Client: The target is a bacterial PemK/MazF family toxin: MSLFRFEQCQRRPVLIISNDDYNREFHDVVVCVLTSNQHKDSYSVALENDDLEIGVLPENSIVKAHKLFTIHQSKIIRKFSLVKDEYFEQVAAKIRNLIEQ
The starting binder is a nanobody, numbered sequentially along its chain: DVQLVESGGGLVQAGGSLRLSCAASGFTISDENMYWGRQAPGKGREWVSGILVDFNATAYASSVKGRFTISRDNAKNTLYLQMNNLKPEDTALYYCVKISTDRSGLWDRGGITAYWGQGTQVTVSS

Structure prediction before any mutation:
Amino acid sequence: MSLFRFEQCQRRPVLIISNDDYNREFHDVVVCVLTSNQHKDSYSVALENDDLEIGVLPENSIVKAHKLFTIHQSKIIRKFSLVKDEYFEQVAAKIRNLIEQ
Amino acid sequence: DVQLVESGGGLVQAGGSLRLSCAASGFTISDENMYWGRQAPGKGREWVSGILVDFNATAYASSVKGRFTISRDNAKNTLYLQMNNLKPEDTALYYCVKISTDRSGLWDRGGITAYWGQGTQVTVSS
Repeated sequence: MSLFRFEQCQRRPVLIISNDDYNREFHDVVVCVLTSNQHKDSYSVALENDDLEIGVLPENSIVKAHKLFTIHQSKIIRKFSLVKDEYFEQVAAKIRNLIEQ
Repeated sequence: DVQLVESGGGLVQAGGSLRLSCAASGFTISDENMYWGRQAPGKGREWVSGILVDFNATAYASSVKGRFTISRDNAKNTLYLQMNNLKPEDTALYYCVKISTDRSGLWDRGGITAYWGQGTQVTVSS
């Protein structure tokens, strides 16, 4: 899984949650919002430097697992980090909770 | 042909300072996210610091924040790590690291690739 940044009005990072097979086949990717605002809710997963397999964060962040959207791959500015598998599993569990009864 | 050559390591007493250099060739350092990593004896690799070009920001592991400063000289194509107030726990082989910045990068292995230099040894005695 890759953490990447895309450029919008405010240079926001996002977490790519779509898998490699999806990303190779389609023109978009599915992402979750990252924020540096530390206001947590039940779909928030804290992200710190110890959660990264590759790279370093500029500041501690939160992944909002319920704030999903697609972006076209041409909007990807740069992939700059990779989260650990165990961290990604926490995000995936929140997403499953969102959509399962 | 990407090359990363670290230098400036050595033996220093606790509380001392060192400045590490990484001479880069085969690419333009100002265009890339650049990092320092380290590996202490018998331990895994640890990410220490980075310059994140798209955020116009530097980042640090909690263990070094306030003591280490990453910088670069674009004219010399060289990355630096200023290490102050060194502790025995900072003893490690220090690596310069380049991460792929391709917009359209490969999706294999999460679409991210890291290239590590040869390393320079830093030893901090108590």
How does it sit?

Consultant: All structures and outcomes here are computed predictions, with no assay behind them. Binder Y35 and W47 cover the target's I54–V56 loop, and CDR2 reaches target R5, P58, R78 and F80. In CDR3, W107 nestles among target I16, N23, R24 and Q73, while I112 lies against target I54 and F80–L82. Each trial is compared with the reference, the best design so far.

Client: Evaluate Y35->R + L106->E + R109->N: better, worse or equivalent? Y35 hydrogen-bonds to target F80's backbone, L106 to target K79, and R109 grazes target D20.

Consultant: A far worse binder, as predicted. R35 bonds to target G55 instead, and binder W47 loses target I54 and G55. Removing the aromatic ring may unsettle this patch.

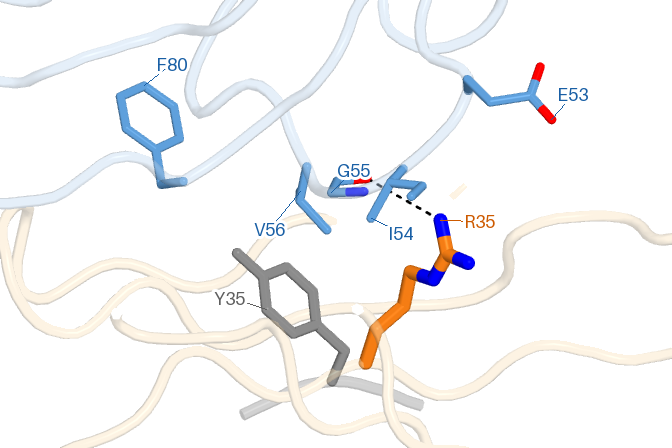
Y35->R near target G55, V56 and F80, with the old side chain gray, the new orange and target residues blue. Dashes in these pictures mark polar contacts in a single prediction; some don't hold up in repeat predictions, and the text doesn't count them.

Client: Would D54->R + S100->T be a step backward? D54 forms a salt bridge with target R78; S100 brushes target K79.

Consultant: Yes, predicted binding worsens. R54 puts positive charge beside target R5 and R78, so repulsion probably replaces attraction.

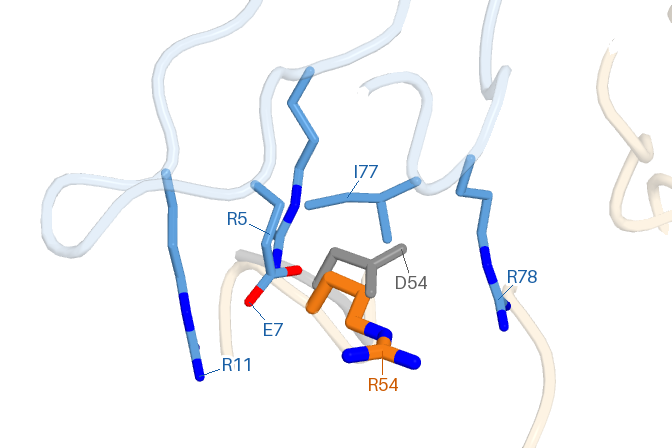
D54->R near target R5, R11 and R78.

Client: Say what E32->D + N33->D does to the interaction. Both CDR1 residues skim target R78.

Consultant: It tightens in the prediction, making this the reference. Both contacts stay faint, though binder T101 gains a bond to target K79's backbone. Extra negative charge may suit this basic patch.

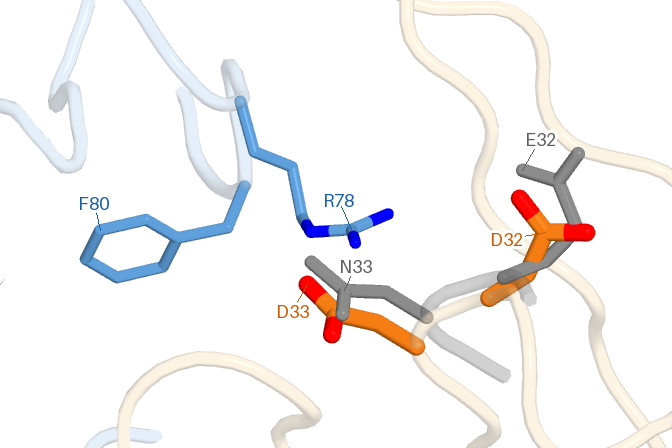
E32->D + N33->D near target R78 and F80.

Client: Evaluate G50->S + A59->S. In CDR2, G50 grazes target V56, and A59 rests against target V56–P58.

Consultant: Predicted to be far worse, with no reliable placement of the binder. Polar hydroxyls may be unwelcome against this hydrophobic loop.

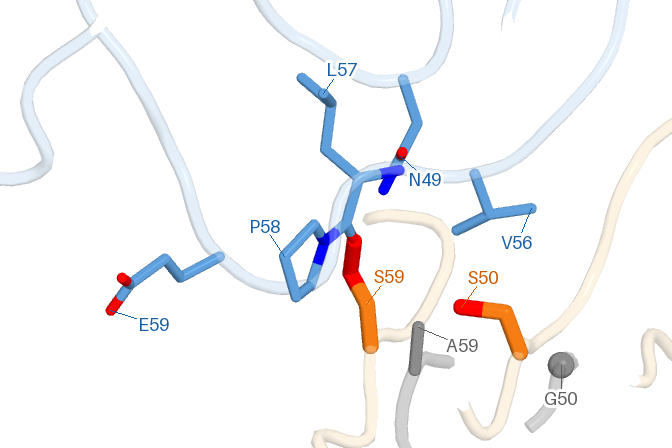
G50->S + A59->S near target V56, L57 and P58.

Client: Is G110->R + I112->L a step backward? G110's backbone bonds to target K79; I112 contacts target I54, K79, S81 and L82.

Consultant: Yes, predicted binding worsens greatly. R110 finds no stable partner, while L112 keeps the same neighbours. The altered branching may shift CDR3, but neither change is isolated.

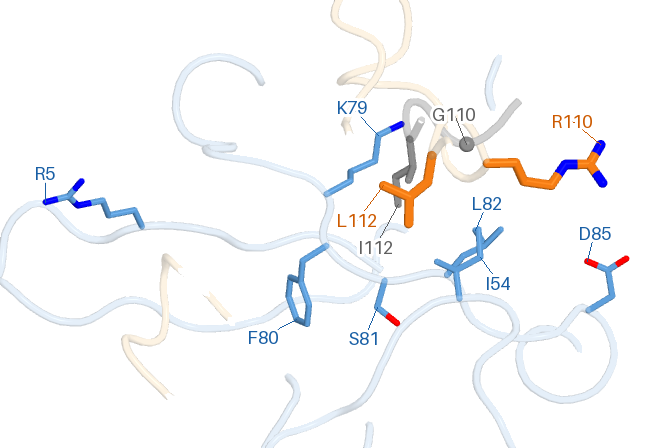
G110->R + I112->L near target I54, K79 and L82.

Client: What does D108->K + G110->R + A114->P do? D108 pairs with target R24, G110 bonds to target K79, and A114 has no lasting contact.

Consultant: It tightens the modelled interaction and becomes the reference. R110 now forms salt bridges with target E53 and D85, K108 meets target D20 and K79, and P114 meets target I54. Positive charges plausibly complement these acids, though R110's fit evidently depends on its neighbours.

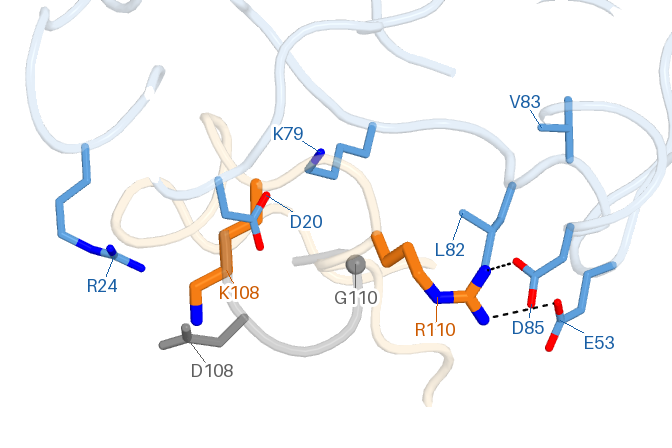
D108->K + G110->R near target D20, E53 and D85.

Client: Evaluate T101->S + L106->P. T101 brushes target R78; L106 contacts target I76 and R78 and bonds to target K79.

Consultant: Far worse, by prediction. P106 moves to target R24, and binder W107 loses target D20 and N23. Proline lacks a backbone NH and may distort CDR3.

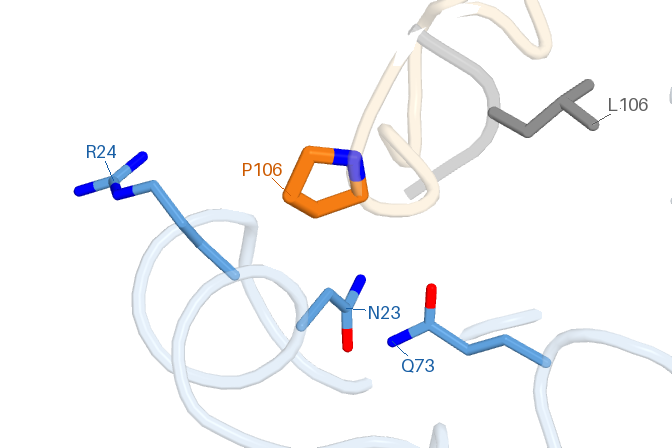
L106->P near target N23, R24 and Q73, with the old binder laid onto the new pose.

Client: Would A59->E + P114->R set us back? A59 touches target V56–P58, and P114 touches target I54.

Consultant: Yes, predicted binding falls sharply, and no pose is dependable. Both put charges against hydrophobic surface, a likely cost.

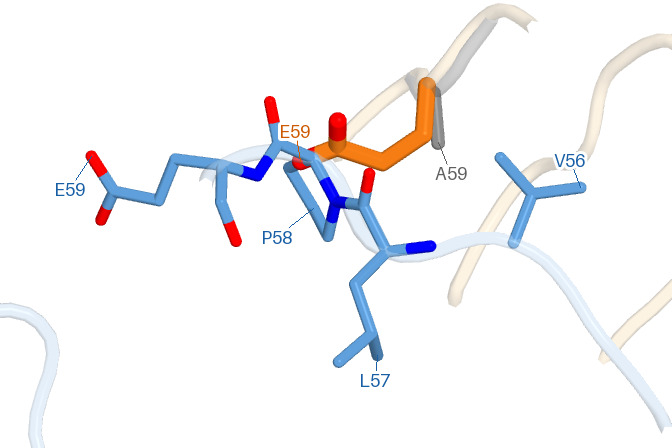
A59->E near target V56–P58, with the variant laid onto the earlier design's pose.

Client: Say what L52->V + D54->L + R109->T does. L52 touches target P58, D54 pairs with target R11 and R78, and R109 reaches target I16, I17 and F88.

Consultant: It greatly loosens the modelled interaction. L54 cannot form salt bridges, V52 loses target P58, and T109 gives up target F88 despite new hydrogen bonds. Any of these could contribute.

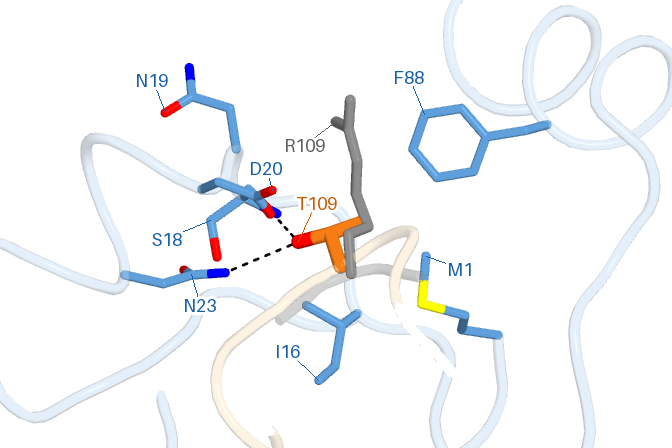
R109->T near target I16, S18, N23 and F88.

Client: Evaluate Y35->W + L52->I + I99->V. Y35 bonds to target F80, L52 touches target P58, and I99 skims target I54 and K79.

Consultant: A far worse binder in the prediction. W35 still covers target G55 and V56 but loses the F80 bond, suggesting tyrosine's hydroxyl matters. V99 also loses touch.

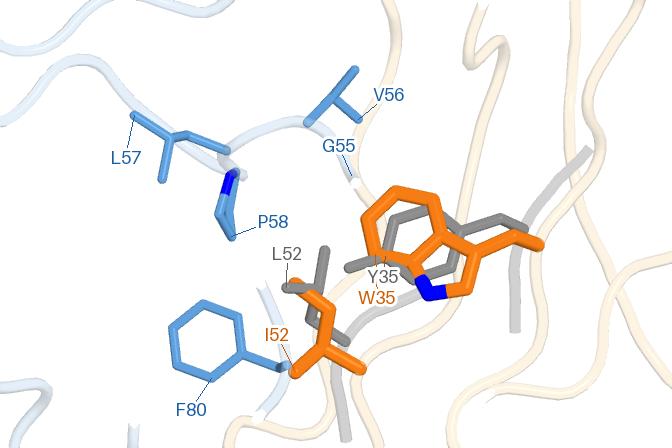
Y35->W + L52->I near target V56, P58 and F80.

Client: Is D33->N + Y35->H a step backward? D33 grazes target R78 and F80; Y35 covers target G55 and V56.

Consultant: Yes, predicted binding is much weaker. N33's contacts remain faint, while H35 scarcely reaches target V56 and binder W47 loses target E53–G55. The smaller ring probably underfills the site.

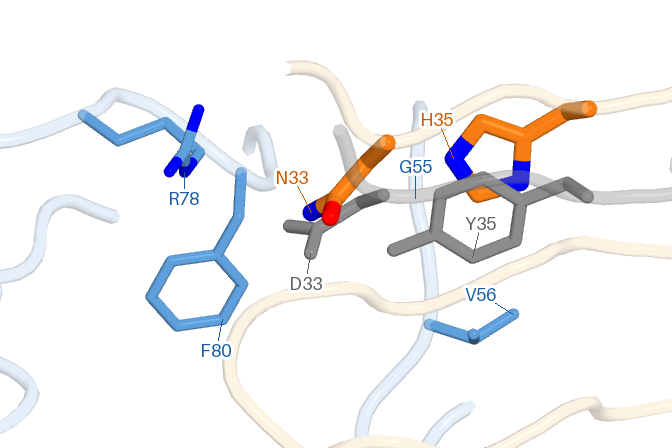
D33->N + Y35->H near target G55, V56, R78 and F80.

Client: What does T58->S + G111->W do? They lightly touch target P58 and K79, respectively.

Consultant: Nothing notable; the predicted interaction holds, and the reference stays. W111 bonds to target K79 through its backbone, so the large ring seems to add little.

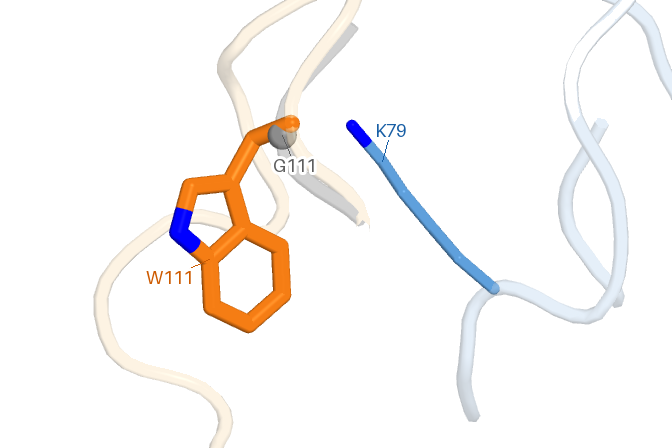
G111->W near target K79.

Client: Evaluate D33->Y + Y35->W + T101->A. D33 and T101 brush target R78; Y35 bonds to target F80.

Consultant: Predicted to be far worse. Y33 gains contact with target F80, but W35 again lacks the hydrogen bond, a plausible shared cause.

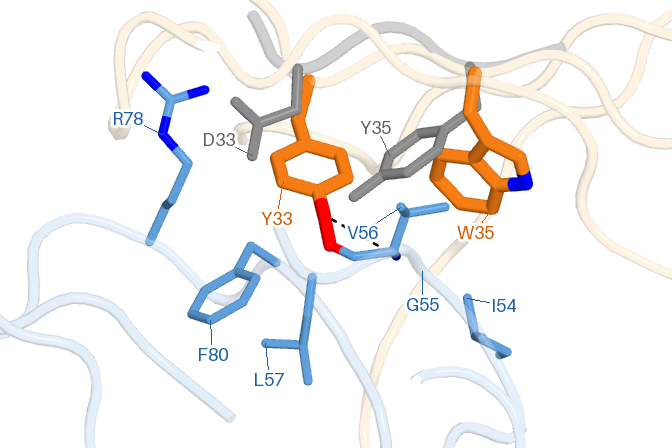
D33->Y + Y35->W near target G55, V56 and F80.

Client: Would D33->N + G105->Q be a step backward? D33 skims target R78 and F80, and G105 skims target K79.

Consultant: No, a predicted step forward, and the new reference. Binder I99 gains target F80, but both changed residues stay peripheral, so the contacts offer little explanation. This does point to H35 as the earlier problem.

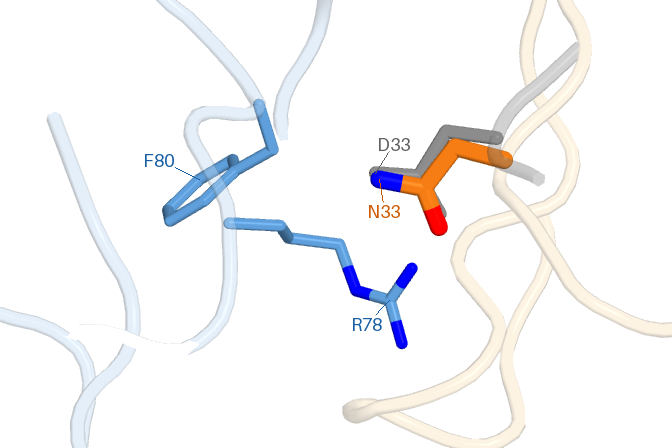
D33->N near target R78 and F80.

Client: Say what F55->Y + A59->T does. F55 contacts target L3, P13, P58 and F80; A59 contacts target V56–P58.

Consultant: It loosens the predicted interaction. T59 adds a bond to target L57's backbone, but Y55 loses target L3 and F80. Its hydroxyl may fit this nonpolar patch poorly.

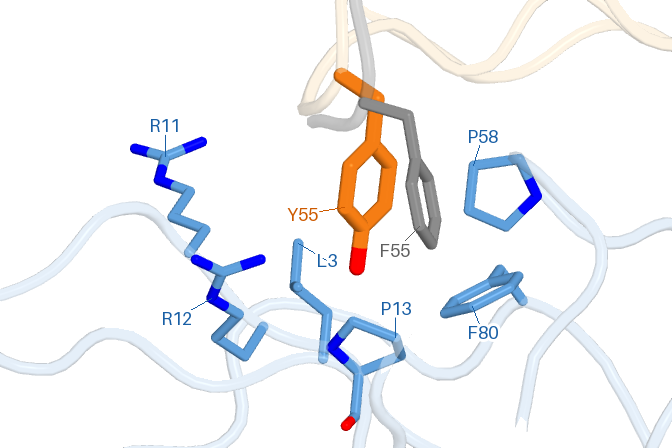
F55->Y near target L3, P13, P58 and F80.

Client: Evaluate G50->W + R110->G. G50 grazes target V56; R110 touches target L82 and pairs with target D85.

Consultant: Far worse, as computed. G110 forfeits the salt bridge. W50 presses against target V56 and may crowd binder Y35, which loses its bond to target F80.

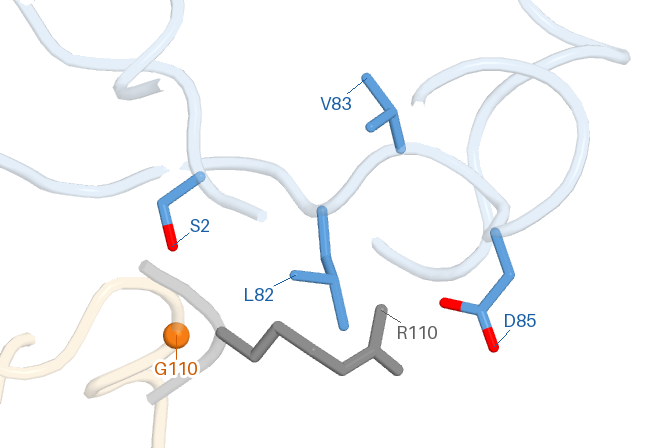
R110->G near target L82 and D85.

Client: Does D54->R + A59->I set us back? D54 pairs with target R11 and R78; A59 lies against target V56–P58.

Consultant: Yes, predicted binding worsens greatly. I59 keeps those neighbours, but R54 again faces arginines, making repulsion the likeliest reason.

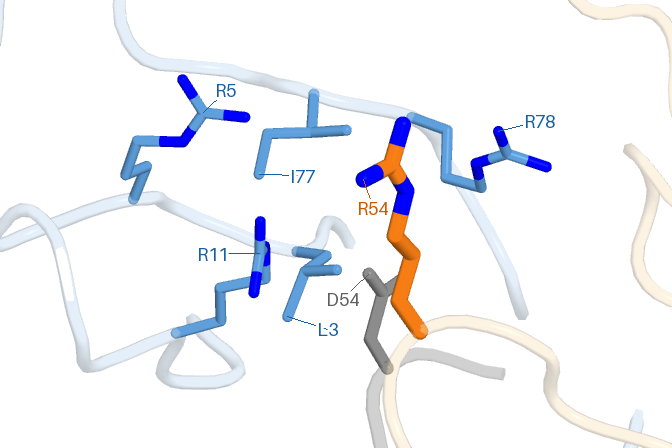
D54->R near target R11 and R78.

Client: What does D31->Y + I99->G do? D31 brushes target R78, and I99 touches target F80.

Consultant: It loosens the modelled interaction considerably. Y31 makes a backbone bond to target R78, but G99 contacts nothing consistently, probably leaving a gap.

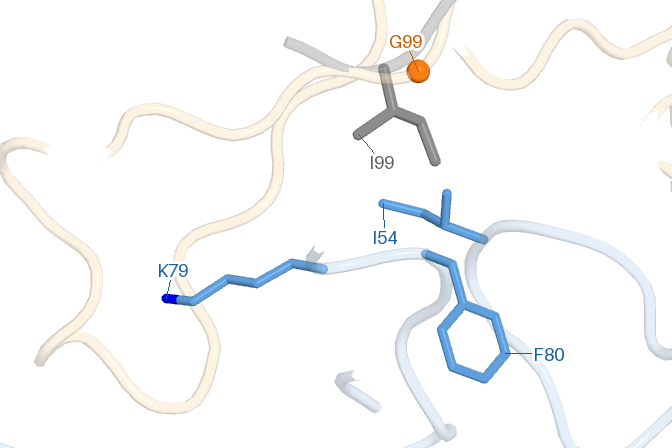
I99->G near target I54, K79 and F80.

Client: Evaluate F55->A + G111->Y + I112->V. F55 covers target L3, P13, P58 and F80, G111 bonds to target K79, and I112 contacts target I54, K79, S81 and L82.

Consultant: A far worse binder, by prediction. A55 loses its contacts, Y111 loses the bond, and V112 retains only target I54. Lost hydrophobic burial is a likely cause.

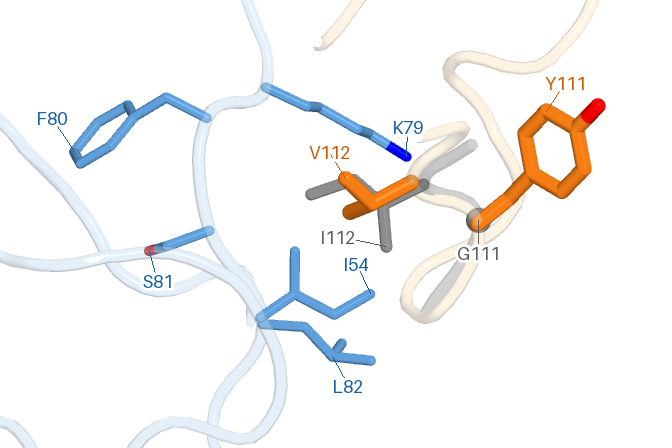
G111->Y + I112->V near target I54, K79 and L82.

Client: Which design is best overall?

Consultant: The reference made by D33->N + G105->Q: DVQLVESGGGLVQAGGSLRLSCAASGFTISDDNMYWGRQAPGKGREWVSGILVDFNATAYASSVKGRFTISRDNAKNTLYLQMNNLKPEDTALYYCVKISTDRSQLWKRRGITPYWGQGTQVTVSS
It carries E32->D + G105->Q + D108->K + G110->R + A114->P, with position 33 back to asparagine. Its predicted binding is far better than the start's, with a confidently modelled interface.

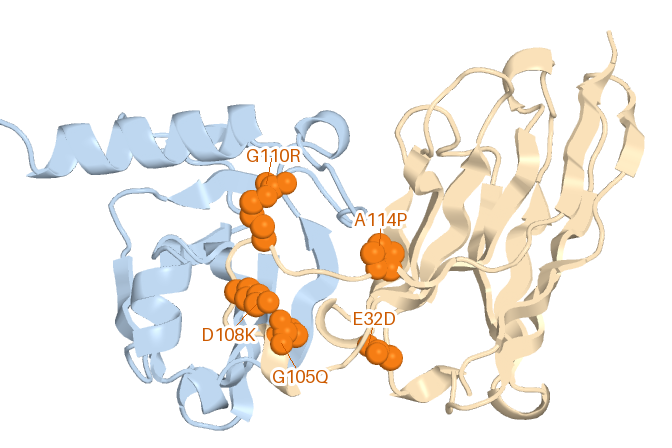
The final complex, with the target pale blue, the binder pale orange and side chains differing from the start as orange spheres.

Client: What does this target want from a binder?

Consultant: The predictions favor acidic D32 and D54 facing target R78, with D54 also reaching target R11, and basic K108 and R110 near target D20 and D85. Binder Y35 supplies a ring for target G55 and V56 and a hydroxyl for target F80's backbone. Binder W47, L52, F55, I99, L106, I112 and P114 provide hydrophobic contact, while W107 and R109 hold the target's I16–R24 stretch. Small G50 and A59 appear to suit target V56.

They disfavor arginine at binder position 54, replacing Y35, proline at 106, polar or bulky residues at 50 and 59, and shrinking the hydrophobic side chains. Since changes came in groups, these individual preferences remain inferences.